User: The target is a VIT domain-containing protein from Jeotgalibacillus.

Target sequence: MMNEPWFLAILDTRAYEYEHYRYSVCFINQSDEIITGIEYTAKGSIKAYNRTLSEAEERRSLGELKPQYVVEIEHIPKNGFIEDMSYTFTIRIGDRTEEITYIVPKNLSGAAYSLFDLPVVQQRGYIFPPNRPDTGVK

Starting nanobody, numbered sequentially along the chain: QLQLVESGGGLVQAGGSLRLSCTASGSTSSMGWFRQGPGKEREFVASIIVVNDVTYYVDSVKGRFTISRDNAKNTLYLQMNSLKSEDTAVYYCAARSENITPGYPHWGKGTRVTVSS

Predicted structure:
Amino acid sequence: MMNEPWFLAILDTRAYEYEHYRYSVCFINQSDEIITGIEYTAKGSIKAYNRTLSEAEERRSLGELKPQYVVEIEHIPKNGFIEDMSYTFTIRIGDRTEEITYIVPKNLSGAAYSLFDLPVVQQRGYIFPPNRPDTGVK
Amino acid sequence: QLQLVESGGGLVQAGGSLRLSCTASGSTSSMGWFRQGPGKEREFVASIIVVNDVTYYVDSVKGRFTISRDNAKNTLYLQMNSLKSEDTAVYYCAARSENITPGYPHWGKGTRVTVSS
């Protein structure tokens, strides 16, 4: 399902020599549109190298995201997805705003069928369908 | 080619403070500090994700060291307080560029920190 204009991806960084992370959580804009503003919240618990995320009350701004660009938002160690994580993005494109939620399941369960070659980052990664009623998400 | 230049190392007495700097020549997605003590393997110290300032620390420095970044100067800092003899090491700046390649492919040459008792 690589026809979405933008999406959350989990990249396997293979950063073995420091052991503080295995995965990079990224947001990818594969559209021809500039995202003029992007903010997100994250909810759930992740073991991220002496950091446990719980329900986030603060929105984090990622600013602008150019067409065909990626932004990295989090590092996750091996076995760090200890429960389902919910990432809710608010994105501004021109004069419209969209809110999209992505669920990253505990232990990345079922993520193997989401593995794709991701041209923007030129790496294999796990993609998760958005939670939007009109996107065809299953 | 992304270039990283560290500075700020030196000799300091135990209990003292020191601030390391690392200036990057181009855009980064994340940056971090690593160190290698005498006869030891290189170890992770701290890192930061550039876009959102999310930080990570190894347990042995938590509460004593603070990683920070000046985005306008493209400069990474490590404020080291309450220094101990075991903090003696060569400290390396490392970074990932915006293309988010695996690991930390870019490294500085290091700056030596010596903590005397």
């Amino acid at each position: 399902m690589m026809n979405e204009p933008w999406f959350l991806a989990i990249l396997d960084t293979r950063a073995y020599e420091y052991e503080h992370y295995r995965y990079s959580v990224c947001f990818i804009n594969q559209s021809d549109e500039i995202i003029t503003g992007i903010e997100y919240t994250a909810k759930g618990s992740i073991k991220a190298y002496n950091r446990t995320l719980s329900e986030a009350e603060e929105r984090r701004s990622l600013g602008e995201l150019k067409p065909q660009y990626v932004v990295e938002i989090e590092h996750i160690p091996k076995n760090g997805f200890i429960e389902d994580m919910s990432y809710t993005f608010t994105i501004r494109i021109g004069d419209r705003t969209e809110e999209i939620t992505y669920i990253v399941p505990k232990n990345l369960s079922g993520a193997a069928y989401s593995l794709f070659d991701l041209p923007v980052v030129q790496q294999r990664g796990y993609i998760f369908p958005p939670n939007r009623p009109d996107t065809g998400v299953k | 080619q992304l270039q990283l230049v560290e500075s700020g190392g030196g000799l300091v007495q135990a209990g003292g403070s020191l601030r390391l700097s690392c200036t990057a020549s181009g855009s980064t997605s994340s940056m971090g500090w690593f160190r290698q003590g005498p006869g030891k393997e290189r170890e992770f110290v701290a890192s930061i994700i550039v876009v959102n300032d999310v930080t990570y620390y190894v347990d042995s420095v938590k509460g004593r060291f603070t990683i920070s970044r000046d985005n306008a100067k493209n400069t990474l800092y490590l404020q080291m307080n309450s220094l101990k003899s075991e903090d003696t090491a060569v400290y390396y700046c490392a970074a990932r560029s915006e293309n988010i390649t695996p690991g930390y492919p870019h490294w500085g040459k290091g700056t030596r920190v010596t903590v005397s008792s």

Expert: The structures and binding changes are computed rather than measured, and each outcome reflects how a structure prediction model rates that variant's interface.

User: What does S47Y+G103W do in the first trial?

Expert: It ranks worse, so the starting design remains the template, the best design so far. Binder S47 only grazes target H20, whereas Y47 hydrogen-bonds to target E72 and rests against H75. Binder G103 shares a backbone hydrogen bond with target T13, while W103 instead lies among target L11, C26, V70, E72 and V121. The pose shifts, and binder S29 loses its bond to target E72, suggesting that the added bulk fits only at the expense of existing contacts.

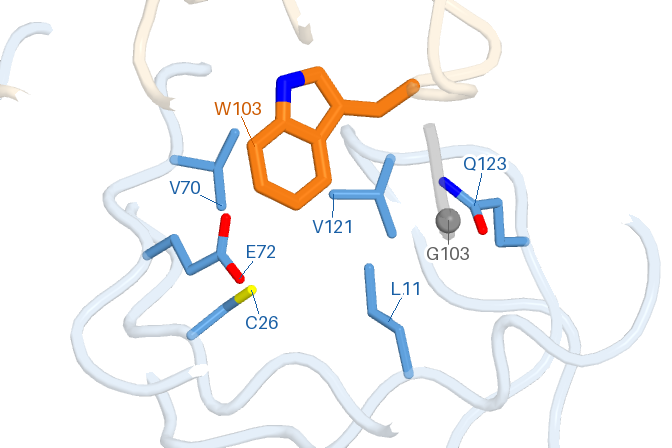
G103W near target L11, C26, V70 and V121, with the old binder laid onto the new pose (old side chain gray, new orange, target residues blue). Here and below, any dashes link polar atoms that lie close in one sampled model; the text counts only contacts that most of the models share.

User: What about G103N+Y104W?

Expert: The calculation strongly disfavors it. In the template, binder G103 bonds to the backbone of target T13, and binder Y104 nestles against target Y18, H20 and Y21. The variant cannot be placed reliably, so its contacts are unknown. Two larger side chains may crowd this aromatic patch, but neither can be singled out.

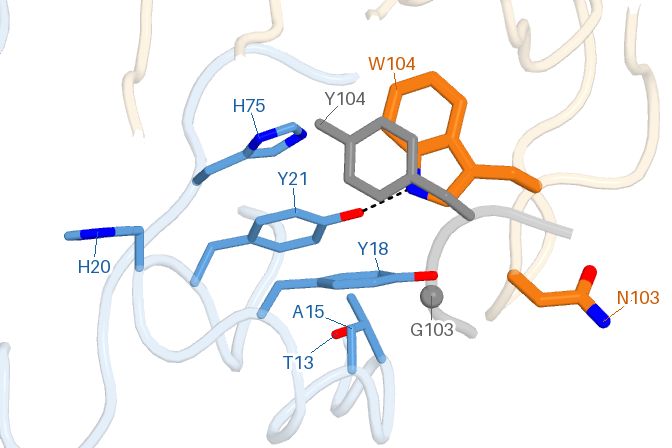
G103N+Y104W with target T13, Y18, H20 and Y21.

User: And I49R+G103Y?

Expert: This pair is predicted to bind far more weakly. Binder I49 lies along the target strand at I73, E74 and H75, and arginine would put a long, charged chain in place of that compact hydrophobic contact. Tyrosine adds a ring where the binder's backbone meets target T13. Either could be disruptive, but there is no dependable pose to inspect.

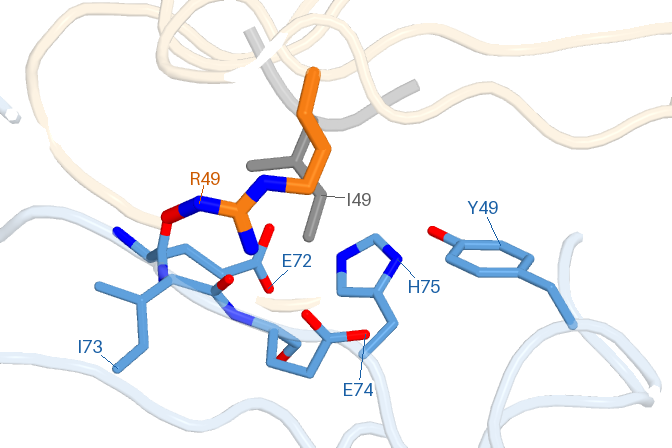
I49R beside target E72, I73, E74 and H75.

User: How does S97D+G103P fare?

Expert: It is predicted to improve binding and becomes the template. Binder position 97 has no consistent target contact as either serine or aspartate. Binder P103 gives up glycine's bond to target T13, but sits against A15 and makes a backbone hydrogen bond to Y21. Binder R96 also switches a hydrogen bond from target H75 to S24. Proline may hold the loop in a useful shape, though an indirect contribution from S97D is possible.

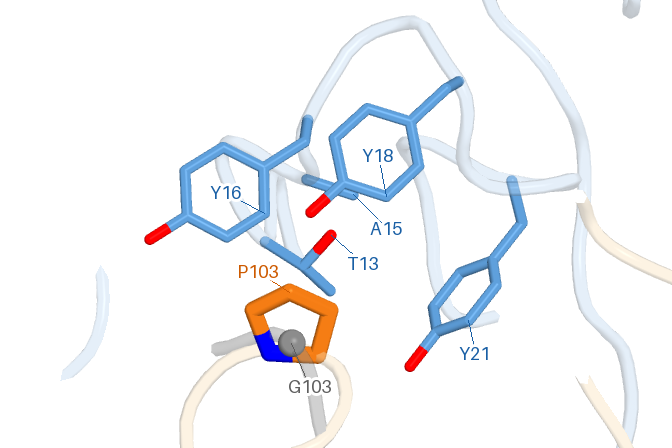
G103P with target T13, A15, Y16, Y18 and Y21.

User: What happens with S30N+I49R on that template?

Expert: It ranks far worse. In the template, binder S30 hydrogen-bonds to target E72, and binder I49 covers the target strand from E72 to H75. No trustworthy pose emerges for the variant. I49R has now appeared in two large setbacks, which casts suspicion on it without isolating it.

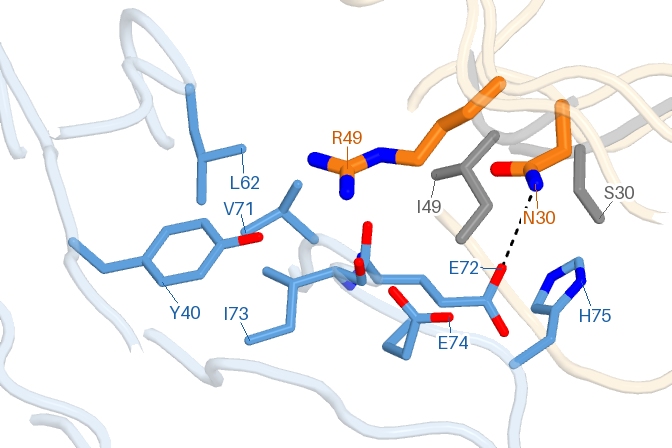
S30N+I49R along target E72, I73, E74 and H75.

User: What does V51I+N52D do?

Expert: It underperforms badly in silico. Binder V51 touches target L62 and V71, while binder N52 hydrogen-bonds to target Y40 and the backbone of I73. Aspartate lacks asparagine's ability to donate a side-chain hydrogen bond and brings negative charge near an acidic strand, and isoleucine needs more room than valine. Both explanations are tentative, since the variant's placement is uncertain.

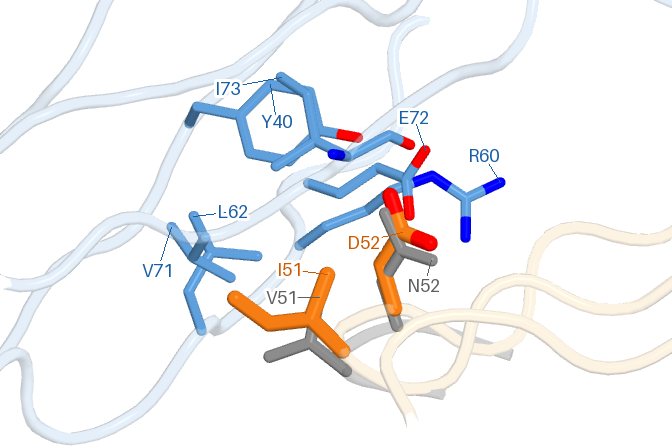
V51I+N52D laid onto the earlier design's pose, with target Y40, R60, L62, V71 and I73.

User: What about Y56F alone?

Expert: Y56F is predicted to impair binding. Binder Y56 contacts target H20, R51 and H75 and hydrogen-bonds to the H75 backbone. Phenylalanine keeps a ring against H75 and meets target Y49, but the bond and the H20 and R51 contacts disappear. The hydroxyl probably helps anchor the ring.

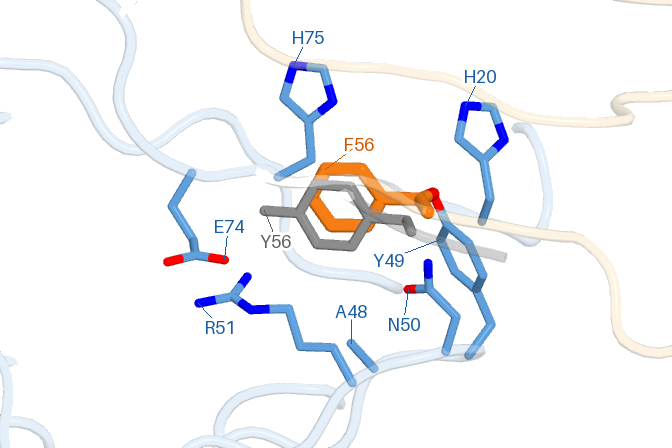
Y56F among target H20, Y49, R51 and H75.

User: And R96D+Y104L?

Expert: This variant is heavily disfavored by the calculation. Binder R96 forms a salt bridge with target E72 and hydrogen-bonds to Y21 and S24, while binder Y104 leans on target E19, H20 and Y21. The variant has no reliable pose. Aspartate would plausibly repel E72, although losing the aromatic ring at 104 could also matter.

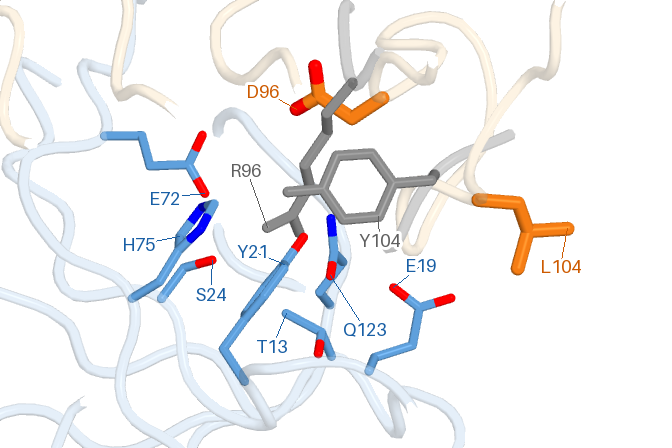
R96D+Y104L laid onto the earlier design's pose, with target E19, Y21, S24 and E72.

User: How does S29N+V54S compare?

Expert: It ranks worse than the template. Binder S29 hydrogen-bonds to target E72, whereas N29 bonds to the target backbone at V70 and E72. Binder V54 rests against target R51, which S54 only brushes. A salt bridge appears between binder R42 and target E17, but binder R96 loses target S24 and binder P103 loses target A15. The new contacts apparently do not offset the losses.

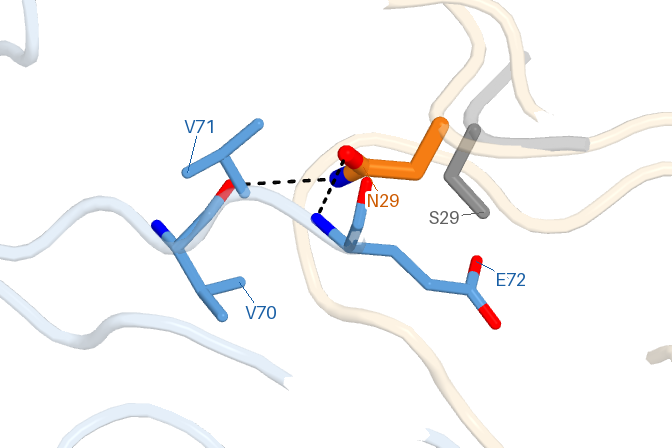
S29N beside target V70, V71 and E72.

User: What comes of S30D+I100E?

Expert: Predicted binding is much weaker. Binder S30 bonds to target E72, and binder I100 lies against target V70 and E72, with its backbone bonded to Q123. Both substitutions would put negative charge beside E72, so repulsion is a reasonable inference, though the model offers no credible pose to check it against.

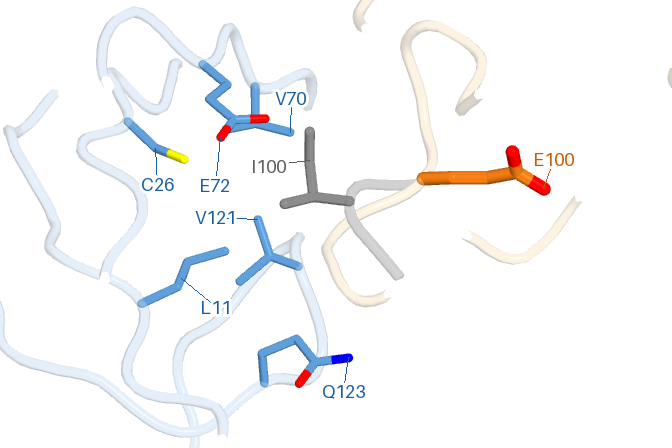
I100E with target L11, V70, E72 and Q123.

User: What about I100L?

Expert: I100L outperforms the template in silico and is carried forward. Leucine keeps the contacts with target V70 and E72 and the backbone bond to Q123, and it also reaches target L11. Binder N99 gains a backbone bond to Q123 as well. Moving the side chain's branch outward seems to suit this largely hydrophobic patch.

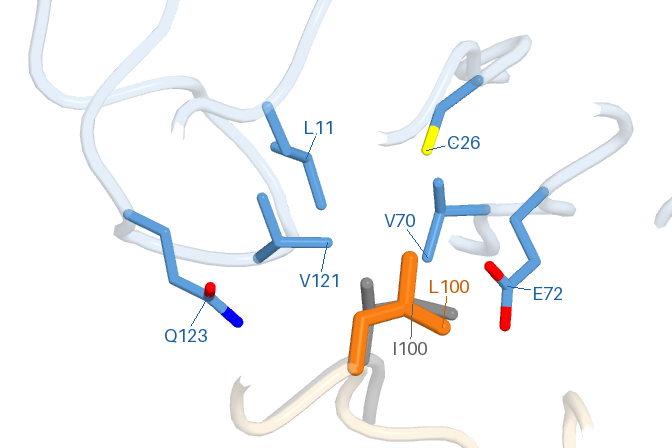
I100L with target L11, V70, E72 and Q123.

User: What does R96K do?

Expert: It ranks about the same, and the template keeps arginine. Lysine preserves the salt bridge to target E72 and hydrogen-bonds to target Y21 instead of S24. Elsewhere, binder S47 gains a bond to target H20, and binder V54 meets target R60. Together with the R96D pair, this suggests that positive charge matters more here than the exact side chain.

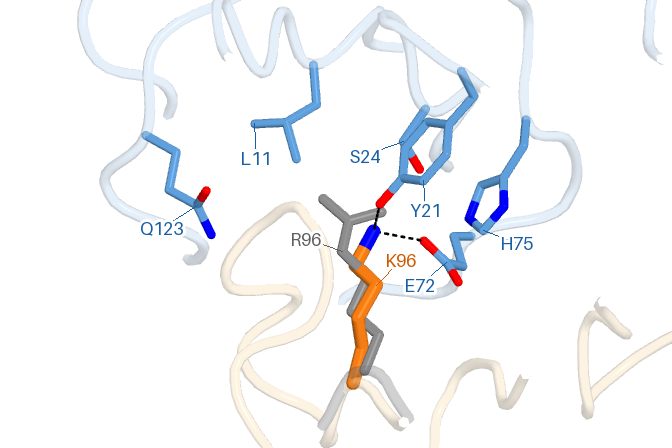
R96K near target Y21, S24 and E72.

User: And L100Y?

Expert: L100Y is predicted to bind more weakly. Leucine's contacts with target L11, V70, E72 and Q123 give way to a glancing touch on V121. Binder S30, R96 and N99 also lose hydrogen bonds to target E72, S24 and Q123, respectively. The larger, more rigid ring probably cannot settle where leucine does.

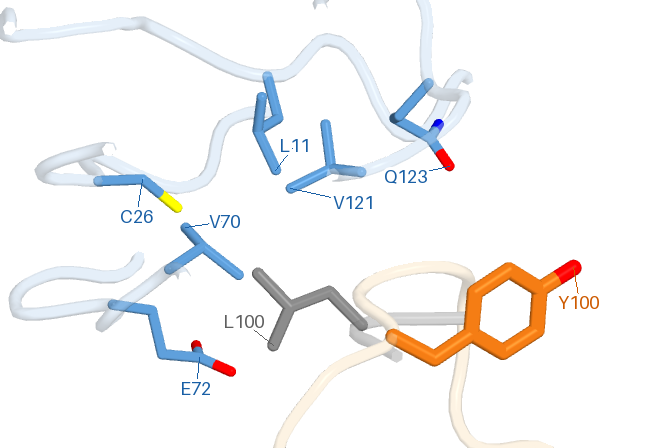
L100Y with target L11, V70, V121 and Q123.

User: How does S29N+Y104F turn out?

Expert: It ranks far worse. Binder N29 stays against target E72 but bonds to its backbone. Binder F104 loses tyrosine's hydrogen bond to target H20, while remaining against H20 and Y21 and adding Y18. These modest changes do not explain so large a drop. S29N has now featured in two disfavored pairs, but its own effect is unresolved.

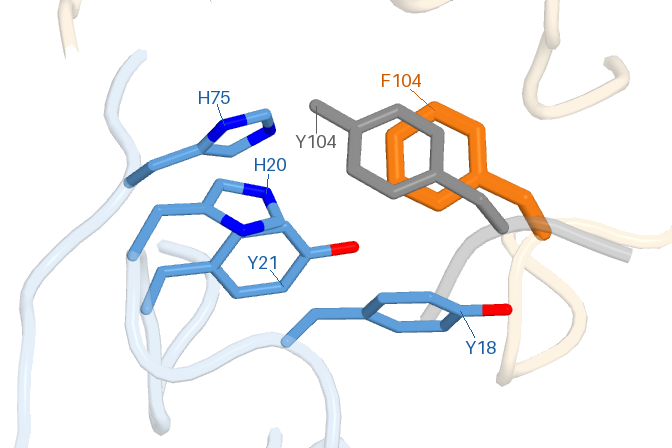
Y104F beside target Y18, H20 and Y21.

User: What about S30N by itself?

Expert: The calculation disfavors it. Like serine, binder N30 hydrogen-bonds to target E72, and it adds close contact with E72 and H75. However, binder P103 loses its backbone bond to target Y21, so the larger residue may disturb the neighboring loop. The drop is smaller than with S30N+I49R on the earlier template, consistent with I49R carrying its own cost.

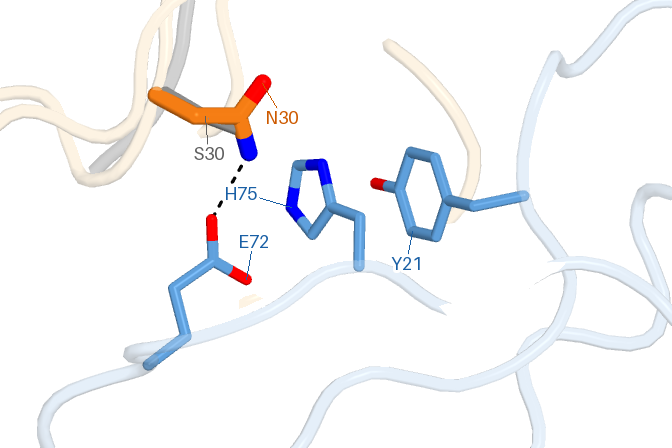
S30N near target Y21, E72 and H75.

User: What does V51A+T101S do?

Expert: It is favored by the calculation and becomes the template. Binder V51 sits against target L62 and V71, which alanine only skims. Binder T101 has a marginal contact with target Q123, and serine has no persistent partner. Binder R96 and N99 lose their bonds to target S24 and Q123, and binder P102 leaves target T13. The contacts do not explain the gain, and neither substitution can take the credit alone.

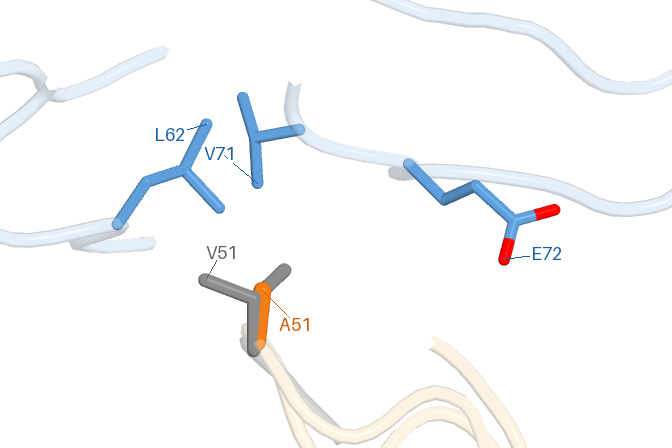
V51A beside target L62, V71 and E72.

User: Which design is best overall?

Expert: The design carrying V51A+S97D+I100L+T101S+G103P ranks far better than the start, and its interface is predicted with confidence.

Final sequence: QLQLVESGGGLVQAGGSLRLSCTASGSTSSMGWFRQGPGKEREFVASIIVANDVTYYVDSVKGRFTISRDNAKNTLYLQMNSLKSEDTAVYYCAARDENLSPPYPHWGKGTRVTVSS

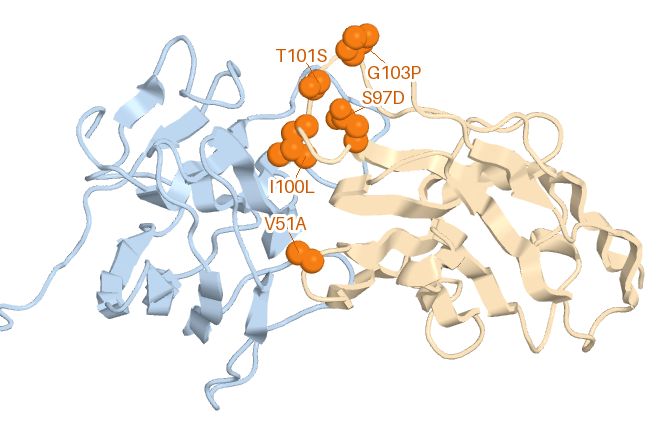
The final complex, with the target pale blue, the binder pale orange and side chains that differ from the start as orange spheres.

User: What does this target want from a binder?

Expert: The predictions favor a binder organized around target E72 and its strand. Binder S29 and S30 offer E72 small hydrogen-bonding side chains, and position 96 supplies a positive charge, as either arginine or lysine. Along the strand, the favored binder keeps hydrophobic I49, the N52 amide bonded to target Y40 and I73, and Y56, whose hydroxyl reaches the backbone of target H75. At binder position 100, facing target V70 and E72, leucine is preferred to isoleucine or tyrosine.

Around this core, binder F34, F44 and Y104 meet aromatic residues in the target's loops, binder V54 contacts target R51 and R60, and binder D59 and K62 bond to target N50, though no trial isolates these roles. Binder P103 with D97, and A51 with S101, are favored as pairs.

The predictions argue against removing the Y56 hydroxyl or enlarging S30 to asparagine. On the less certain evidence of paired substitutions, they also discourage acidic residues at binder positions 30, 52, 96 and 100, asparagine at 29, arginine at 49, large aromatics at 103 and replacing Y104.